# Editing a nanobody against an SgcJ/EcaC family oxidoreductase

The starting design is a nanobody that lays its CDR3 loop along a strand and a neighbouring helix of its target, a bacterial SgcJ/EcaC family oxidoreductase. All structures and outcomes here are computed predictions, and none is confirmed by experiment.

Target: MAVEKLYDDAWNQGDAGMLSSFFTPDAVIINPHGEVVEGRDEFKDLMGSLFLSRFKGSIHESKILRIHFLQGGVAVVDGEATVTEMSEQGDRSVTVVRFTDVMVKDSGRWLISDTRAYVFAPNQQS

Starting nanobody: QVQLQESGGGLVQAGGSLRLSCAASGSIGKVKMMGWYRQAPGKQRELVAHSPDEDRKFYADSVKGRFTISRDNAKNTVYLQMNSLKPEDTAVYYCNALVKRENGVLKIYWGQGTQVTVSS

The predicted pose of the binder on its target:
Amino acid sequence: MAVEKLYDDAWNQGDAGMLSSFFTPDAVIINPHGEVVEGRDEFKDLMGSLFLSRFKGSIHESKILRIHFLQGGVAVVDGEATVTEMSEQGDRSVTVVRFTDVMVKDSGRWLISDTRAYVFAPNQQS
Amino acid sequence: QVQLQESGGGLVQAGGSLRLSCAASGSIGKVKMMGWYRQAPGKQRELVAHSPDEDRKFYADSVKGRFTISRDNAKNTVYLQMNSLKPEDTAVYYCNALVKRENGVLKIYWGQGTQVTVSS
């Protein structure tokens, strides 16, 4: 789906305005730590700050694993995202997360109304 | 609710120094990140410096080596030491704070701003 490539491009350019434009105005984003961002404008402010700091120069790569179309212009999208960060010392850090997006079609355009990013539970050792 | 109060702005000659302060008060919650932004007339608001956690500090390229951000986490206060000021640093400076509320919701709060004017 072209939206995931455009999303990666916006992230990789550090463009919080473009990145946030893929969300509905009242979108809800939950990260793997259970932290919640409510609203497209709040997300734009957060990501704008991170693109100047933690995520400066980072690379976001996503792939779609499943798309499930529902009635009424709604889709549930499962995917995987990889974020590669470089420390100021040049150390490379790679984070892999799963995500599930609820997307809605609005005026011919698919927008993300909800994002849940998560990791699977770790193996337990006895 | 969280309230942010900036102080320390004013008029200074080029080459001079100012120290800005911003204290967060009010809500029960964890202040995760504090930062400084500025907006010059006719321009978009831009990041100056921020501390995305207790130990890390990040700066816009235009202020690296001249400005220093610091935090007093016990007081939920952030400071911006501005040295070697230039006329192009003239702007309204805003503090912000990212707060994690009890239900895990992140909220960004902004101060009202303080004017910094650097004369040549």
């Amino acid at each position: 789906m072209a939206v995931e490539k455009l999303y990666d491009d916006a992230w990789n350019q550090g463009d919080a305005g473009m990145l946030s434009s893929f969300f509905t105005p009242d979108a809800v984003i939950i990260n793997p730590h259970g932290e919640v961002v409510e609203g497209r404008d709040e997300f734009k402010d957060l990501m704008g700050s991170l693109f100047l700091s933690r995520f400066k120069g980072s690379i976001h790569e996503s792939k779609i694993l499943r798309i499930h179309f529902l009635q009424g212009g709604v889709a549930v999208v499962d995917g995987e995202a990889t974020v590669t960060e470089m420390s100021e010392q040049g150390d490379r850090s790679v984070t892999v997360v799963r995500f599930t997006d609820v997307m809605v079609k609005d005026s011919g355009r698919w927008l993300i109304s909800d994002t849940r990013a998560y990791v699977f539970a770790p193996n337990q050792q006895s | 609710q969280v309230q942010l109060q900036e102080s320390g702005g004013g008029l200074v000659q080029a080459g001079g120094s100012l120290r800005l302060s911003c204290a967060a008060s009010g809500s029960i919650g964890k202040v995760k990140m504090m930062g400084w932004y500025r907006q010059a007339p006719g321009k978009q608001r831009e990041l100056v410096a921020h501390s995305p956690d207790e130990d890390r500090k990040f700066y816009a390229d235009s202020v690296k080596g001249r400005f220093t951000i610091s935090r007093d986490n016990a007081k939920n206060t952030v400071y911006l030491q501005m040295n070697s000021l230039k006329p192009e640093d003239t702007a309204v400076y805003y503090c912000n704070a990212l707060v994690k509320r009890e239900n895990g919701v992140l909220k960004i709060y902004w101060g009202q701003g303080t004017q910094v004017t650097v004369s040549s």

Numbering runs sequentially along each chain, with no antibody scheme. In CDR3, Gly104 and Leu106 form backbone hydrogen bonds with target Val36, Lys100 and Lys107 form salt bridges with target Glu35 and Glu42, and Ile108 rests on the helix. Framework and CDR2 residues cover target Ser49, Leu52 and Ser53. Every edit is in the nanobody and is compared with the working design, the best one so far.

Step 1. Leu106 packs against target Glu35 and Val36 and pairs with the backbone of Val36. Is Leu106Gly expected to raise affinity or lower it? Lower it, sharply. No reliable pose emerges. Glycine removes the packing side chain and probably loosens the paired backbone.

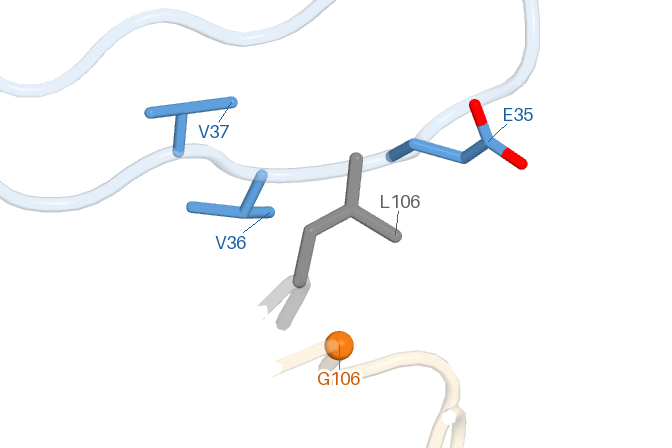
Leu106Gly, laid onto the earlier pose, beside target Glu35, Val36 and Val37, with the old side chain gray, the new orange and target residues blue. Each close-up shows one of several predicted models, with close polar atoms joined by dashes; the text goes by what most predictions agree on, which may be fewer bonds.

Step 2. Gly104 makes only a backbone hydrogen bond, to target Val36. Would Gly104Asn bind more weakly or more strongly? More strongly, by prediction, and it becomes the working design. Asparagine keeps that bond, touches target Gly34 and hydrogen-bonds to its backbone, which may secure the loop.

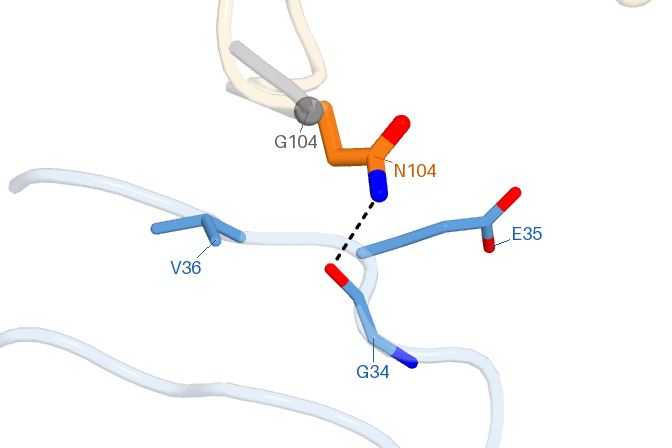
Gly104Asn beside target Gly34, Glu35 and Val36.

Step 3. Asn104 now engages target Gly34 and Val36. Does Asn104Ser loosen the hold? No, the predicted hold is about the same, and Asn104 stays. Serine keeps only the Val36 bond, so the Gly34 contacts seem dispensable. Simply replacing flexible glycine may be what helps.

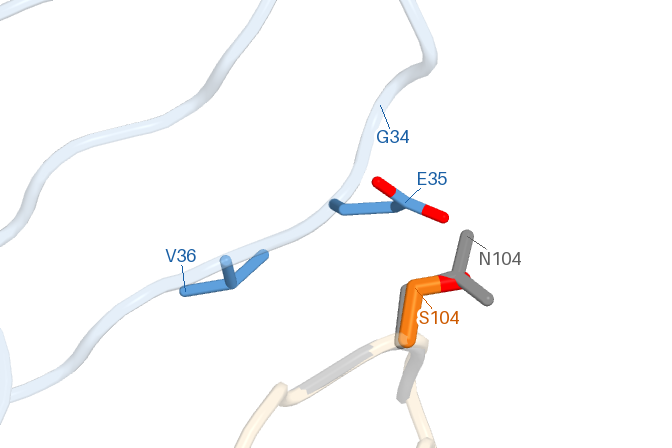
Asn104Ser beside target Gly34, Glu35 and Val36.

Step 4. Asn96 has no steady contact, Asn104 meets target Gly34 and Val36, and Val105 packs against target Val36 and Glu38. Are Asn96Asp, Asn104Gly and Val105Ile together expected to enhance affinity or reduce it? Reduce it greatly, leaving no dependable pose. Restoring glycine and adding negative charge near an acidic surface could both hurt, but the edits cannot be separated.

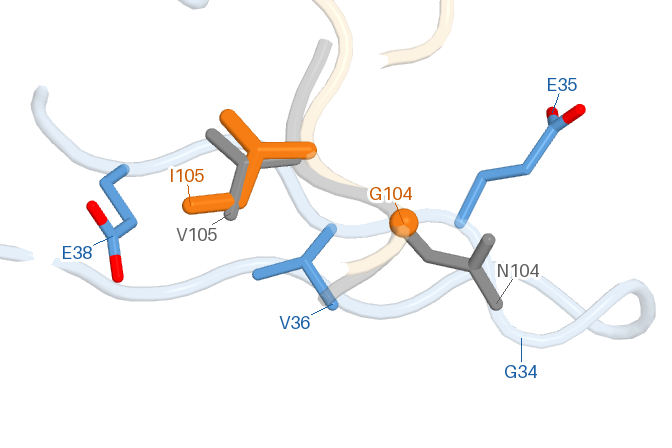
Asn104Gly and Val105Ile beside target Gly34, Glu35, Val36 and Glu38.

Step 5. Lys32 forms a salt bridge with target Glu35, Val105 lies against target Val36 and Glu38, and Ile108 touches target Asp45. Would Lys32Leu, Val105Arg and Ile108Leu make a weaker binder or a stronger one? Stronger, the prediction says, and all three are kept. Leu32 only grazes Glu35, but Arg105 bridges to Glu38, Leu108 still touches Asp45, and the nanobody's Trp110 gains a hydrogen bond to Asp45. The new charge pair may help, though no edit is isolated.

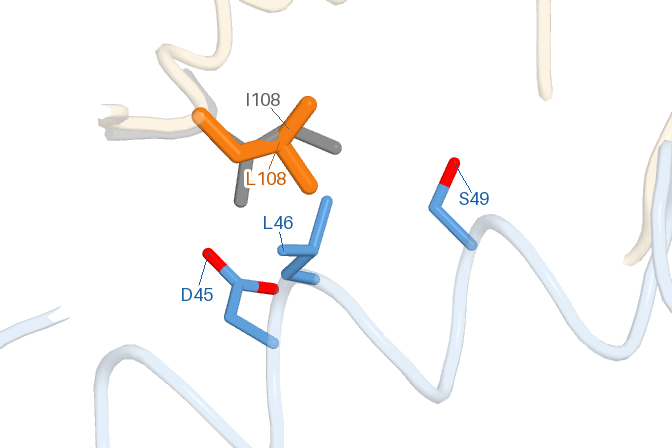
Ile108Leu beside target Asp45, Leu46 and Ser49.

Step 6. His50 rests on target Ser53, Leu106 on target Glu35 and Val37, and Lys107 pairs with target Glu42. Do His50Asn, Leu106Asn and Lys107His weaken the grip? Yes, the predicted grip is far weaker, and the pose becomes uncertain. Losing a hydrophobic side chain and a positive charge together is a plausible cause.

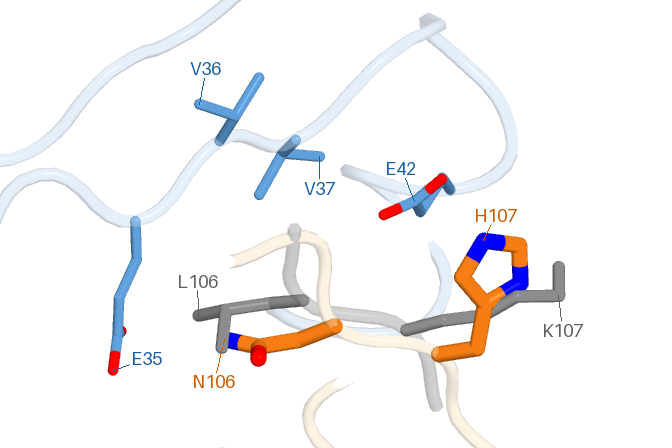
Leu106Asn and Lys107His beside target Glu35, Val36, Val37 and Glu42.

Step 7. Phe58 contacts target Glu88, while Leu106 sits on the target strand. Should Phe58Ile with Leu106Ile raise affinity or lower it? They are expected to raise it, and both join the working design. Ile58 hardly reaches Glu88. Ile106 keeps leucine's contacts, and the nanobody's Leu108 now reaches target Leu46. Isoleucine branches close to the backbone and favors strand geometry, which may suit this pairing.

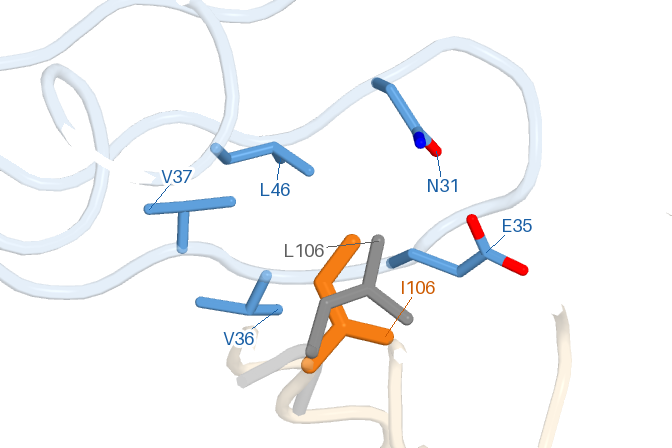
Leu106Ile beside target Asn31, Glu35, Val36, Val37 and Leu46.

Step 8. Leu98 packs against target Leu46. Would Leu98Phe bind more weakly or more strongly? Much more weakly, by prediction. The ring adds contacts with target Ser49 and Leu50, but Lys107 loses its salt bridge to target Glu42 and Leu108 leaves target Leu46. The extra bulk seems to displace useful neighbours.

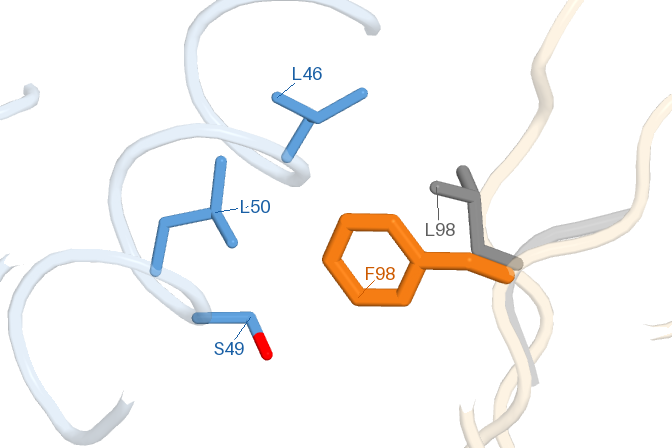
Leu98Phe beside target Leu46, Ser49 and Leu50.

Step 9. Leu32 brushes target Glu35, His50 touches target Ser53, and Ile106 covers target Glu35 and Val37. Do Leu32His, His50Asn and Ile106Ser reduce the hold? Yes, the modelled hold is reduced. His32 meets Glu35 and Asn50 still touches Ser53, but Ser106 retains only its backbone bond. Lys100 also loses target Glu35, and Asn104 its bond to target Val36. The small serine is a likely but unproven cause.

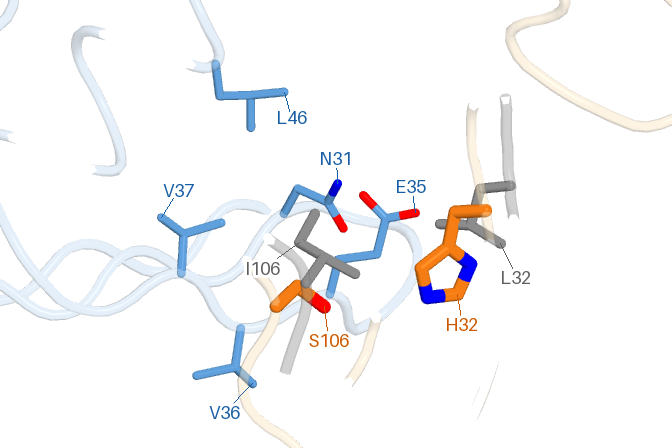
Ile106Ser and Leu32His beside target Asn31, Glu35, Val36, Val37 and Leu46.

Step 10. Leu108 lies against target Asp45 and Leu46. Is Leu108Arg expected to enhance affinity or reduce it? Reduce it, by a wide margin. Arginine forms salt bridges with target Glu42 and Asp45 and bonds to the backbone of target Asp41, but the pose shifts, and contacts with target Leu46 and Ser53 vanish. The charge pairs apparently cannot make up for the disturbed fit.

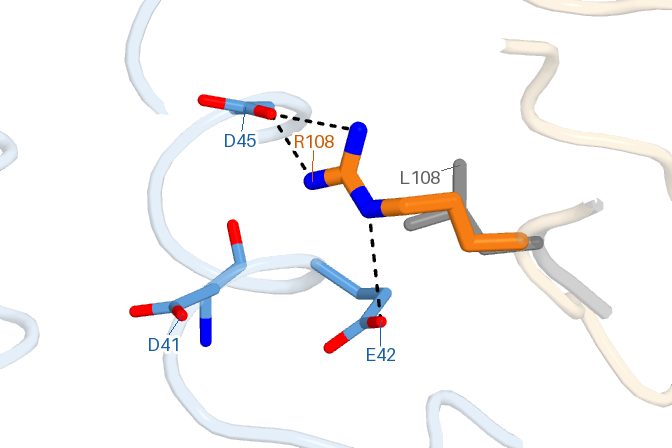
Leu108Arg beside target Asp41, Glu42 and Asp45, with the old binder laid onto the new pose.

Step 11. Ile58 skims target Glu88, and Ile106 packs against target Glu35 and Val37. Would Ile58Glu with Ile106Leu bind more weakly or more strongly? More weakly, the prediction says. Both positions keep their contacts, but Leu108 loses target Leu46. Either that loss or the like charges of Glu58 and target Glu88 might be responsible.

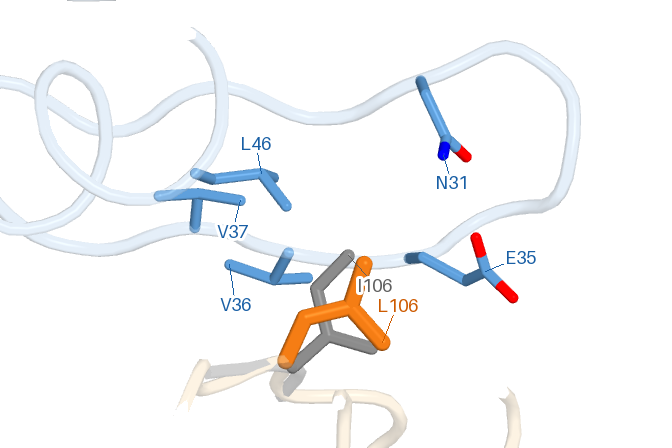
Ile106Leu beside target Asn31, Glu35, Val36, Val37 and Leu46.

Step 12. With Ile106 still on target Glu35 and Val37, does Ile106Leu alone loosen the hold? Yes, the predicted hold is far looser. Leucine touches the same residues, yet Leu108 again loses target Leu46. This supports isoleucine as a source of the gain in step 7, perhaps by positioning the loop. The contacts do not explain why the drop is milder with Glu58 present.

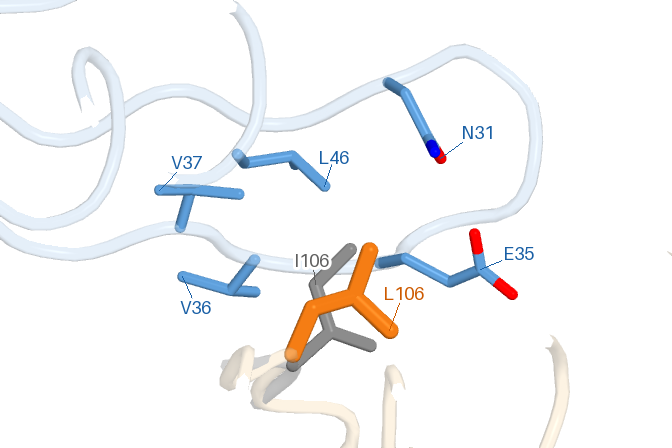
Ile106Leu alone beside target Asn31, Glu35, Val36, Val37 and Leu46.

Step 13. Leu98 still rests on target Leu46. Is Leu98Gln expected to raise affinity or lower it? Lower it, steeply. Glutamine keeps the contact, but a polar amide is probably a poor partner for leucine. Together with step 8, this suggests that both size and hydrophobicity matter here.

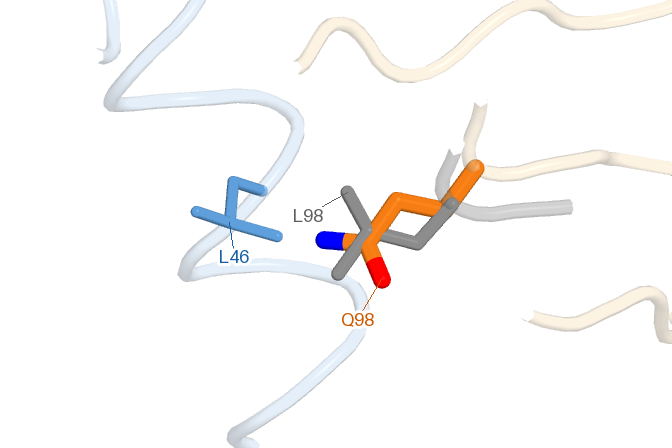
Leu98Gln beside target Leu46.

Step 14. The nanobody's Pro52, in CDR2, has no lasting target contact. Would Pro52Leu bind more weakly or more strongly? More strongly, by prediction, and it is carried forward. The leucine packs against target Arg54, plausibly along the hydrocarbon part of its side chain, and framework Tyr37 gains a hydrogen bond to the backbone of target Ser49.

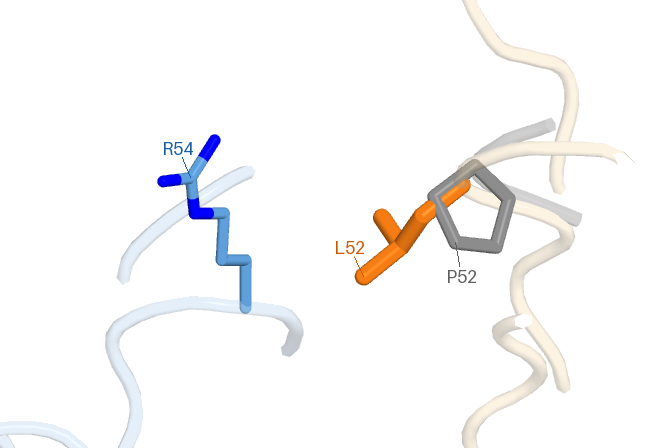
Pro52Leu beside target Arg54.

Step 15. Leu32 makes slight contact with target Glu35, and Arg56 lies near the like charge of target Arg54. Do Leu32Met and Arg56Lys weaken the grip? No, the predicted grip is essentially unchanged, and neither is adopted. Met32 packs against Glu35 and Lys56 has no steady contact, so both positions may be peripheral.

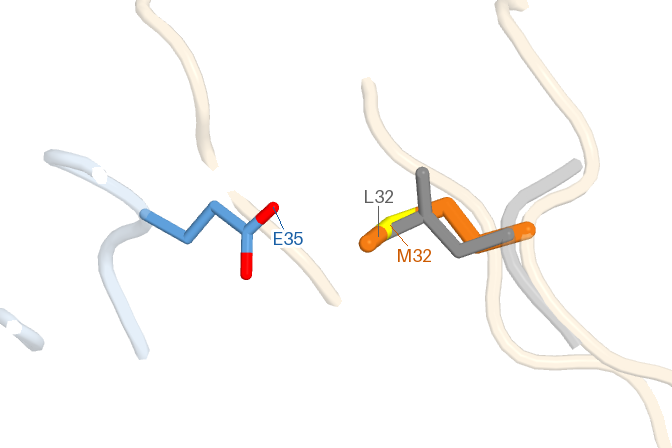
Leu32Met beside target Glu35.

Step 16. Arg105 forms salt bridges with target Glu38 and Glu42. Is Arg105Lys expected to enhance affinity or reduce it? Neither, so arginine stays. Lysine keeps the Glu38 bridge, while positions 105 and 107 both lose their bridges to Glu42. A positive charge near Glu38 appears sufficient.

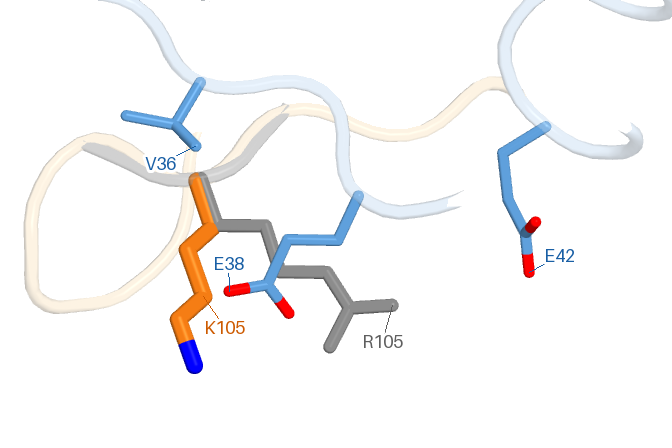
Arg105Lys beside target Val36, Glu38 and Glu42.

Step 17. Leu108 packs against target Asp45 and Leu46. Would Leu108Tyr bind more weakly or more strongly? Far more weakly, the prediction says. Tyrosine touches target Leu46 and Ser49, but hydrogen bonds from Tyr37 to target Ser49 and from Trp110 to target Asp45 are lost. Like arginine, it seems too large for this site.

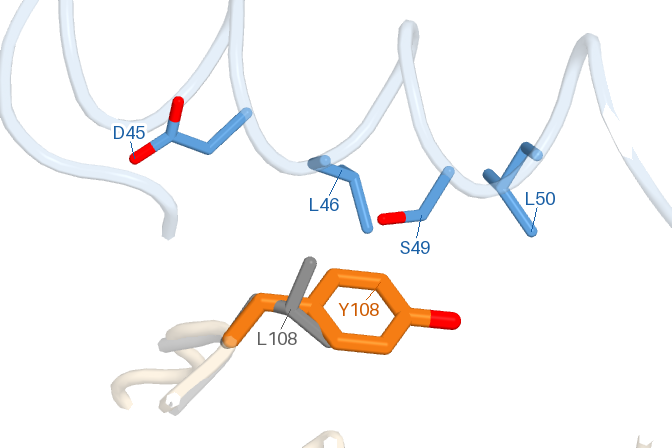
Leu108Tyr beside target Asp45, Leu46, Ser49 and Leu50.

The best design overall comes from step 14 and carries Lys32Leu, Pro52Leu, Phe58Ile, Gly104Asn, Val105Arg, Leu106Ile and Ile108Leu. Its interface is modelled with confidence, and it is predicted to bind far better than the start.

Final nanobody: QVQLQESGGGLVQAGGSLRLSCAASGSIGKVLMMGWYRQAPGKQRELVAHSLDEDRKIYADSVKGRFTISRDNAKNTVYLQMNSLKPEDTAVYYCNALVKRENNRIKLYWGQGTQVTVSS

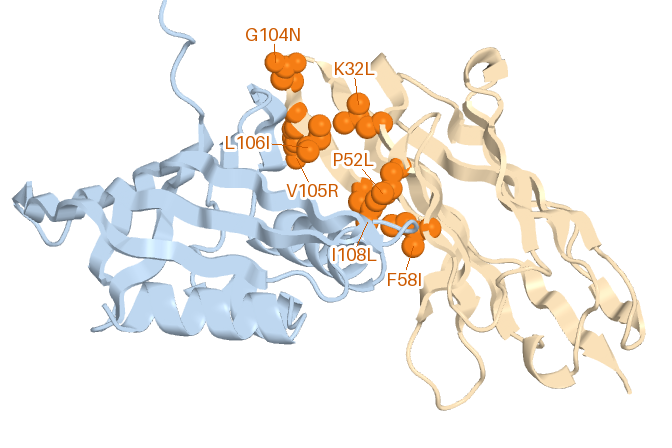
The final complex, with the target pale blue, the nanobody pale orange and side chains that differ from the start as orange spheres.

Against this target, the predictions favor a CDR3 whose backbone pairs with target Val36, with isoleucine at nanobody position 106 and asparagine or serine at 104. They favor leucines at nanobody positions 98 and 108 against target Leu46, and another at 52 against target Arg54. Around this core, the best design sets Lys100, Arg105 (or lysine) and Lys107 against target Glu35, Glu38 and Glu42, while Tyr37 and Asn96 hydrogen-bond to target Ser49, and Trp110 to target Asp45.

The predictions disfavor glycine or leucine at 106, and probably polar residues there too. They also disfavor aromatic or polar replacements at 98 and 108, even when these add contacts or salt bridges.